# Side-chain variation at an antibody interface with leghemoglobin

The starting design is an antibody Fv that sits against a largely helical surface of leghemoglobin from *Phaseolus vulgaris*.

Starting design: VH: QVQLQESGPGLVKPSETLSLTCTVSGFSIKYKLWHWVRQAPGKGLEWLGVIFNKGKTEYNTPFTSRLTISVDTSKNQFSLKLSSVTAADTAVYYCAREGFDVELHWGQGTLVTVSS VL: EIVLTQSPDFQSVTPKEKVTITCRASQSVDSSLHWYQQKPDQSPKLLIKHISELVSGIPSRFSGSGSGTDFTLTINSLEAEDAATYYCQQDKNLSLTFGQGTKLEIK

Target: GAFTEKQEALVNSSWEAFKGNIPQYSVVFYTSILEKAPAAKNLFSFLANGVDPTNPKLTAHAESLFGLVRDSAAQLRANGAVVADAALGSIHSQKALNDSQFLVVKEALLKTLKEAVGDKWTDELSTALELAYDEFAAGIKKAYA

Modelled complex:
């Protein structure tokens, strides 16, 4: 029942697709978040004036988040779990994203990777990404508790 | 509980290279933004640079010719090298992590004195 | 390059007084303006983030306001423990800058 080598490979391929055009996919990601949760600009100050693909802070943070999810898949494969060093997000941040905020981010991440992967998107990849993200989010939530 | 700890020689001779390491515990160093900031005695805070996303860097303009920031993911560390130091480089050096909410989380700082 | 200029550089104040420190940015920093307190031999401590959001655990006598290029840190009813140096800091882009600092001393 552990996270499989194939699941990790699928997550890695989606990460490579994301890296193929980080500015574009960063825009897809943050635009999706703001559509569902306009108040998210209070969590990401670089969004105060909208989604600007030329803002290096926006693309740096997007790459960081997507990379952490990729790393969570690697940890699930290697260790059967996501450990604190990969999942700790913002210990000193605003004291936590709530469950609905984590869900909004999850949906935006999946939408973004689906767009980046295109015709190669499969239910198997979607399942692998959801598992990796959910364990990453669980680790972050533990860090706040 | 993420902790950042600066380490390195407390004394460096003029013209040599100042070298510091920030060891990160409780959090993976990958894909976050990691900063160096310094403060000369009696002076304000001065940002030196940032490393992020597999080694991309941005340096404060006065330091671009002398500063190198690097990351060693296998040791969960990032480092600072400042070449050709003078007494003006005497300062407390801080490492810091930029979190998702873009606020900085600081280490304790380490004093480096540049003196013969 | 975004320059932050604080005023005043130094202020000697009596406990219980209201203290106002200003920070002016050379160009708009949107909401990416934060305030730190630093006591001797300590790391900077975040007080207020994103202009006006008080950090958990920070006393309610601290508040922030402003927008765009002009920002203010206010301490209502100053306490002796508030003697420190205060810095504004911006992080709109990858490059960070700090104001030159404002030192508060208690009479």
């Amino acid at each position: 029942g552990a996270f499989t080598e194939k699941q990790e490979a699928l997550v890695n391929s989606s990460w490579e697709a994301f890296k193929g055009n980080i500015p574009q996919y960063s825009v897809v990601f943050y635009t999706s978040i703001l559509e569902k949760a306009p108040a998210a600009k209070n969590l990401f100050s670089f969004l105060a004036n909208g989604v600007d693909p030329t803002n290096p802070k926006l693309t740096a943070h997007a790459e960081s988040l997507f990379g952490l999810v990729r790393d969570s898949a690697a940890q699930l494969r290697a260790n059967g779990a996501v450990v604190a060093d990969a999942a700790l997000g913002s210990i000193h941040s605003q004291k936590a994203l709530n469950d609905s905020q984590f869900l909004v981010v999850k949906e935006a991440l999946l939408k973004t990777l689906k767009e980046a992967v295109g015709d190669k998107w499969t239910d198997e990849l979607s399942t692998a990404l959801e598992l990796a993200y959910d364990e990453f989010a669980a680790g972050i939530k533990k860090a706040y508790a | 509980q993420v902790q950042l700890q600066e380490s390195g020689p407390g004394l460096v001779k003029p013209s040599e290279t100042l070298s510091l390491t920030c060891t990160v515990s409780g959090f993976s160093i990958k894909y976050k933004l990691w900063h160096w900031v310094r403060q000369a005695p009696g002076k304000g805070l001065e940002w030196l640079g940032v490393i992020f996303n597999k080694g991309k860097t941005e340096y404060n303009t006065p330091f671009t010719s002398r500063l190198t920031i690097s990351v060693d993911t296998s040791k969960n560390q990032f480092s600072l090298k400042l070449s050709s130091v003078t007494a003006a480089d005497t300062a407390v050096y801080y490492c810091a992590r930029e979190g998702f909410d873009v606020e900085l989380h600081w280490g304790q700082g380490t004093l480096v004195t540049v003196s013969s | 390059e975004i320059v932050l200029t604080q005023s005043p550089d130094f202020q000697s104040v009596t406990p219980k007084e209201k203290v106002t420190i200003t920070c002016r940015a050379s160009q708009s920093v949107d909401s990416s303006l934060h305030w730190y307190q630093q006591k001797p031999d300590q790391s900077p401590k975040l007080l207020i983030k994103h202009i006006s959001e008080l950090v958990s655990g920070i006393p309610s006598r601290f508040s922030g306001s402003g927008s765009g290029t002009d920002f203010t840190l206010t301490i209502n009813s100053l306490e002796a423990e508030d003697a420190a140096t205060y810095y504004c800091q911006q992080d709109k882009n990858l490059s960070l800058t700090f104001g030159q600092g404002t030192k508060l001393e208690i009479k």

Binder residues carry H: (heavy) or L: (light) and are numbered sequentially along each chain; target residues have no prefix. H:Y31 lies against S64, G67 and D71, H:L33 against A60 and H61, and H:F100 against L65, L68 and S90. Salt bridges join H:K30 to D71, H:K56 to E63 and H:E98 to K57, while L:L94 rests on P56 and K57.

All structures and effects on binding described here are computed rather than measured. Each round alters the template, the best design so far.

## Round 1

As a result of G to Q at position H:26 and W to L at H:34, predicted affinity increases. Position H:26 only grazes D85 either way, and H:34 makes no lasting contact, so the contacts leave the gain unexplained. Both swaps enter the template.

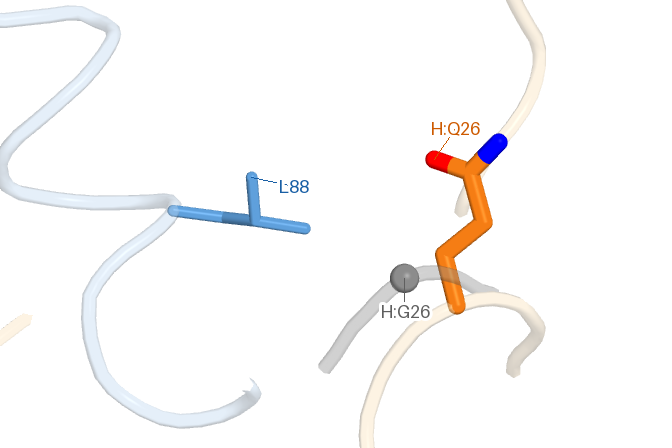
G to Q at H:26 is shown with L88 (old side chain gray, new orange, target blue). The close-ups each come from a single predicted structure, whose polar contacts are dashed; only those that persist from model to model count as bonds in the text.

## Round 2

Swapping N to W at position H:53 and E to R at L:53 is predicted to destabilize the complex greatly. The variant cannot be placed reliably. H:N53 hydrogen-bonds to E63 while L:E53 has no steady partner, making the bulky tryptophan the likelier cause.

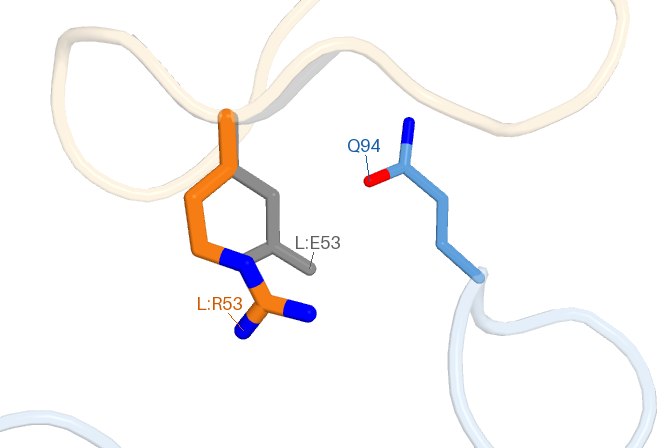
E to R at L:53 is overlaid on the template's pose, with Q94.

## Round 3

The variant with V to Q at position L:55 and N to D at L:93 is expected to bind about as tightly as the template. Position L:55 stays off the target, and L:93 trades faint contact with N55 and K57 for packing against P56. Neither swap is kept.

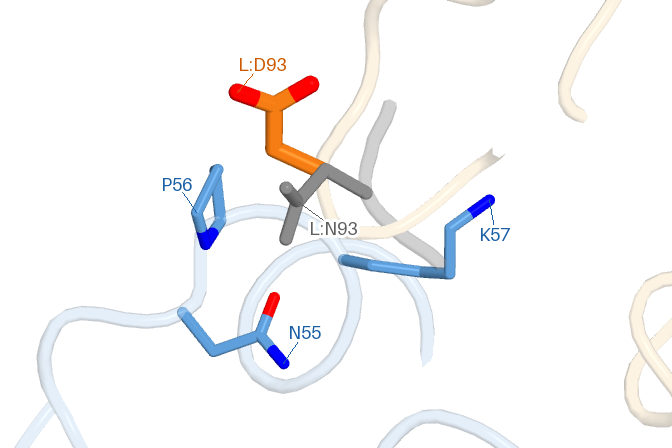
N to D at L:93 is shown with N55, P56 and K57.

## Round 4

For predicted binding, combining S to Y at position H:28, D to E at H:101, D to I at L:30 and E to D at L:53 is very harmful. No dependable pose emerges. Isoleucine cannot reproduce the side-chain hydrogen bond from L:D30 to N49, one possible cause among several.

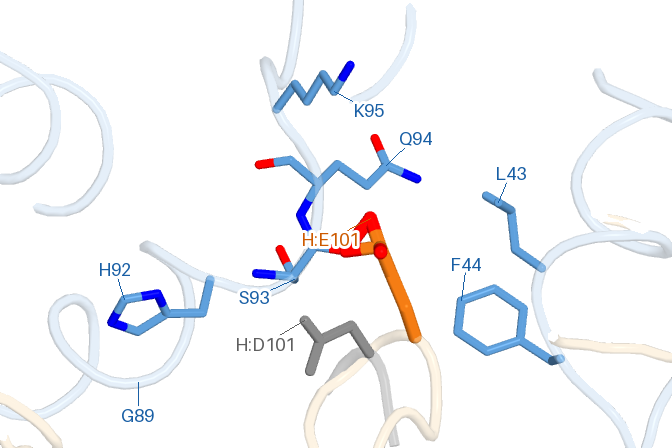
D to E at H:101 is shown with H92, S93 and neighboring target residues.

## Round 5

If the binder takes on L to F at position H:33 and E to V at H:103, its modelled engagement is greatly enhanced. Where leucine meets only H61, phenylalanine spans A60, H61 and S64. H:V103 packs against H92, which glutamate only skims. The pose shifts, bringing H:K32 onto L88 and parting H:E98 from K57. Broader nonpolar packing plausibly explains the gain, and both swaps carry forward.

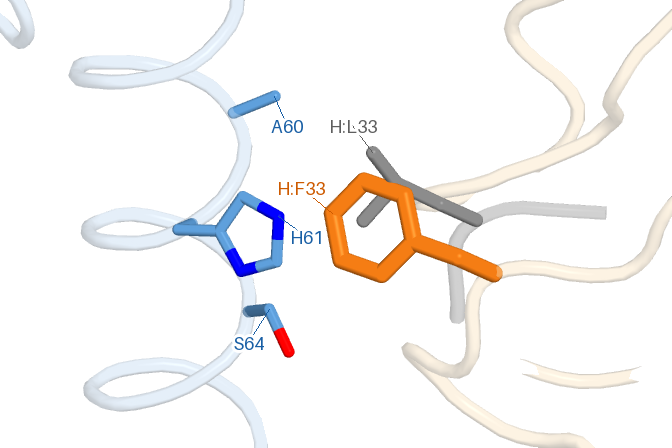
L to F at H:33 is shown with A60, H61 and S64.

## Round 6

As a result of V to L at position H:102, V to Y at H:103, D to I at L:91 and L to Y at L:94, predicted affinity falls sharply. The pose becomes uncertain. Larger side chains may crowd H61, H92 and P56, and isoleucine cannot keep the salt bridge between L:D91 and K57.

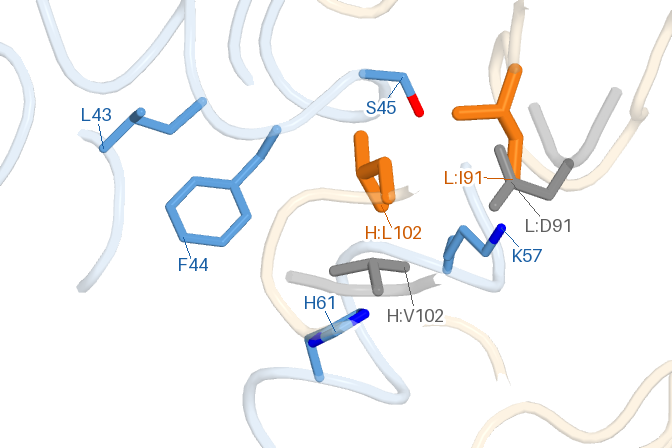
V to L at H:102 and D to I at L:91 are shown with F44, K57 and H61.

## Round 7

Swapping K to S at position H:54 and H to Q at H:105 strongly destabilizes the modelled complex. Serine removes a positive charge near K19, but glutamine gives up the histidine's packing against H92. In the shifted pose H:Y31 also loses W15 and R70, and these losses may outweigh any electrostatic relief.

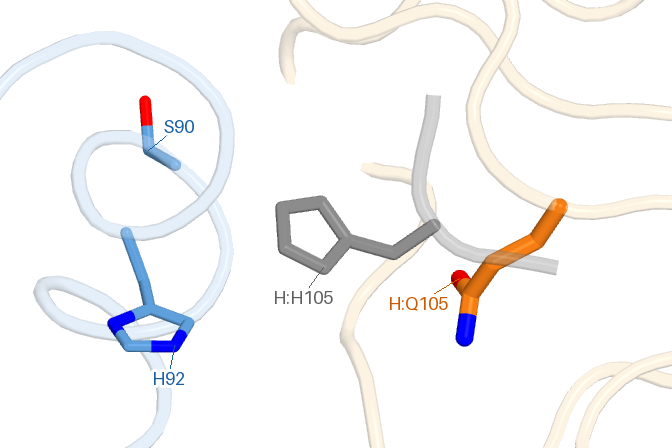
H to Q at H:105 is shown with S90 and H92.

## Round 8

The variant with Y to H at position H:31, F to L at H:33, F to E at H:100 and V to P at H:102 is expected to bind far less tightly than the template. Its placement is unresolved. Three well-packed aromatics change together, and glutamate probably suits the nonpolar surroundings of H:F100 (F44, L88, I91 and L97) poorly.

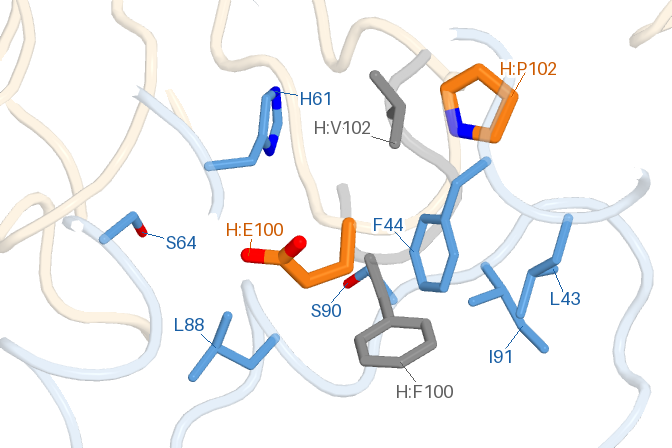
F to E at H:100 and V to P at H:102 are overlaid on the template's pose, with F44, H61, L88 and I91.

## Round 9

For predicted binding, Q to G at position H:26 with L to A at H:104 is essentially inconsequential. Position H:26 remains peripheral. H:A104 settles against I91 and H:H105 against A87, perhaps offset by the lost hydrogen bond between H:N53 and E63. The template stands.

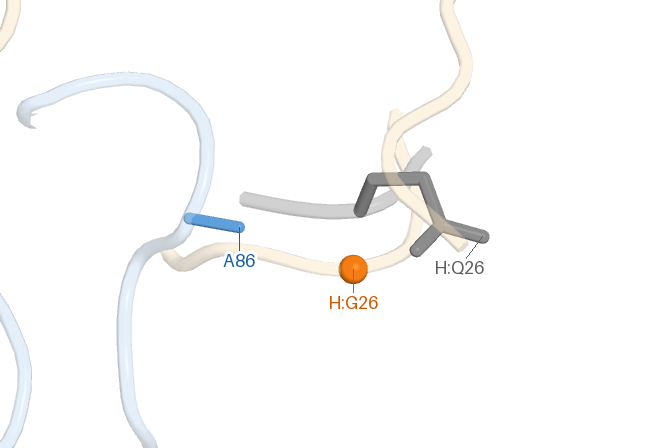
Q to G at H:26 is shown with A86.

## Round 10

If the binder takes on S to T at position L:31 and L to V at L:94, its computed engagement is severely impaired. Threonine loses a glancing contact with S45, and the shorter valine keeps K57 but misses P56. H:F33 and H:N53 also leave S64, suggesting that conservative swaps can unsettle packing elsewhere.

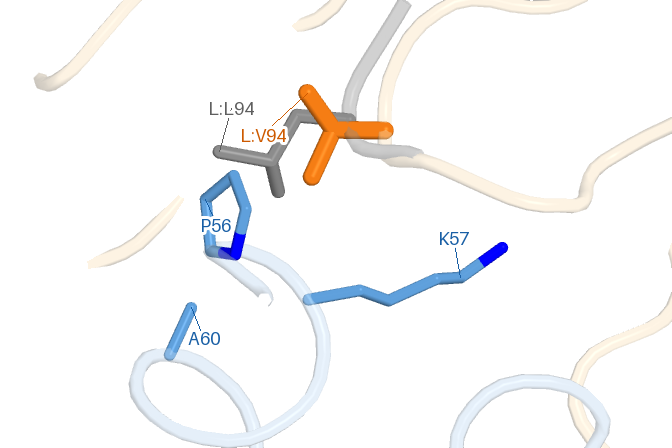
L to V at L:94 is shown with P56, K57 and A60.

## Round 11

As a result of Q to G at position H:26, K to E at H:54, L to A at H:104 and S to I at L:31, predicted affinity increases. H:E54 turns repulsion from K19 into a salt bridge, although it lies near the like-charged E63. L:I31 packs against S45, which serine only brushes. The other two swaps are neutral together in round 9, so the gain probably involves one or both of these contacts. All four enter the template.

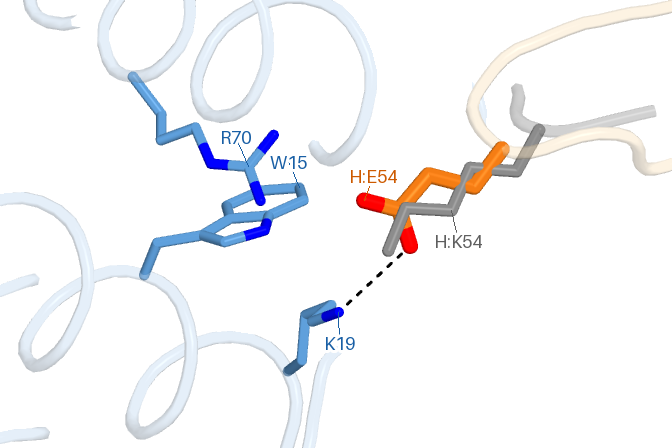
K to E at H:54 is shown with W15, K19 and R70.

## Round 12

Swapping D to N at position L:30 and E to D at L:53 leaves the predicted stability about unchanged. Asparagine preserves the hydrogen bond to N49. The shorter aspartate still touches K95 but loses the salt bridge, apparently at little cost. Neither swap is adopted.

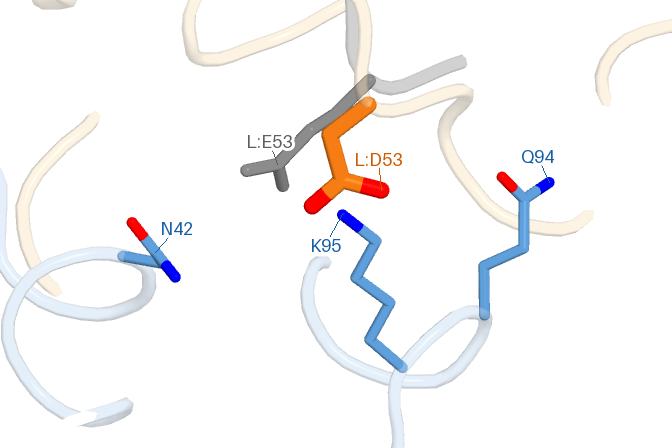
E to D at L:53 is shown with N42, Q94 and K95.

## Round 13

The variant with K to L at position H:56, S to A at L:32, V to E at L:55 and N to D at L:93 is expected to bind much less tightly than the template. Leucine exchanges the salt bridge to E63 for contact with P56, and in the shifted pose H:K32 loses L68 and D85. Since the three light-chain positions hardly meet the target, the missing lysine is the leading suspect.

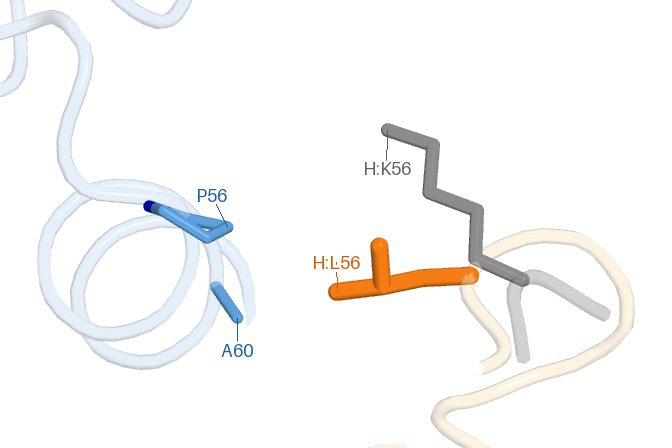
K to L at H:56 is shown with P56 and A60, the old binder overlaid on the new pose.

## Round 14

For predicted binding, combining K to N at position H:32, L to W at H:34, E to K at H:54 and V to F at H:103 is very harmful. No trustworthy pose results. The swaps remove the charges that pair H:32 with D85 and H:54 with K19, though added bulk at the other two positions, neither in steady contact, may also matter.

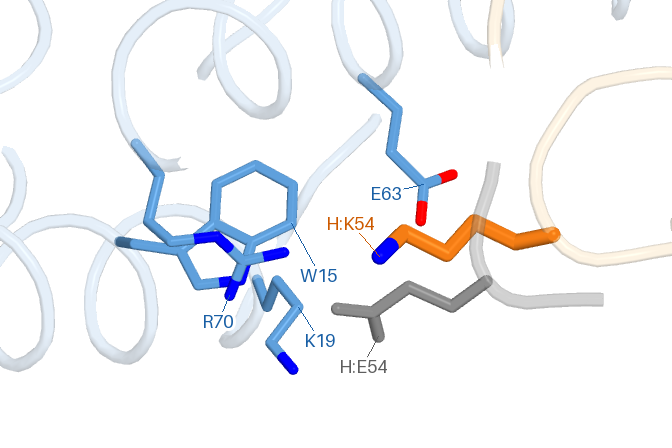
E to K at H:54 is shown with W15, K19, E63 and R70.

## What the target asks of a binder

The best design, from round 11, is predicted to bind far better than the start.

Final design: VH: QVQLQESGPGLVKPSETLSLTCTVSGFSIKYKFLHWVRQAPGKGLEWLGVIFNEGKTEYNTPFTSRLTISVDTSKNQFSLKLSSVTAADTAVYYCAREGFDVVAHWGQGTLVTVSS VL: EIVLTQSPDFQSVTPKEKVTITCRASQSVDISLHWYQQKPDQSPKLLIKHISELVSGIPSRFSGSGSGTDFTLTINSLEAEDAATYYCQQDKNLSLTFGQGTKLEIK

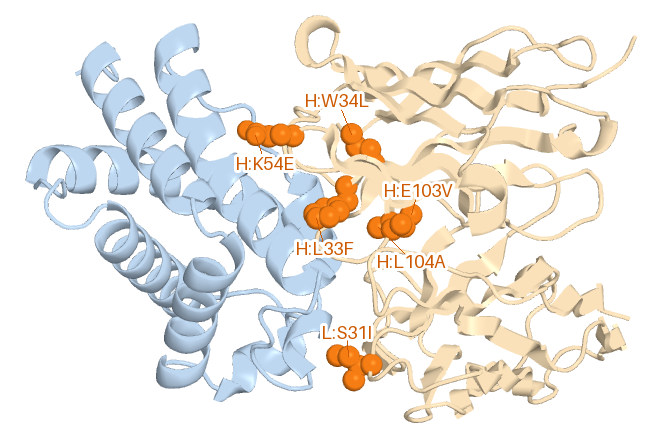
The final complex shows the target in pale blue, the binder in pale orange and side chains differing from the start as orange spheres.

The predictions favor an aromatic core: H:Y31 against W15 and the helix from S64 to D71, H:F33 across A60, H61 and S64, and H:F100 against F44 and H92. Around it they favor complementary charges, with lysines at H:30, H:32 and H:56 facing D71, D85 and E63, and acids at H:54 and L:91 facing K19 and K57. H:N53 supplies hydrogen bonds, while L:I31 and L:L94 add aliphatic packing.

Conservative polar swaps at L:30 and L:53 appear tolerated. The predictions disfavor variants that strip the aromatics, remove the charges at H:32, H:56 or L:91, enlarge H:53 or H:102, replace H:H105 or shorten L:L94. Because every round combines swaps, each single-position preference remains an inference.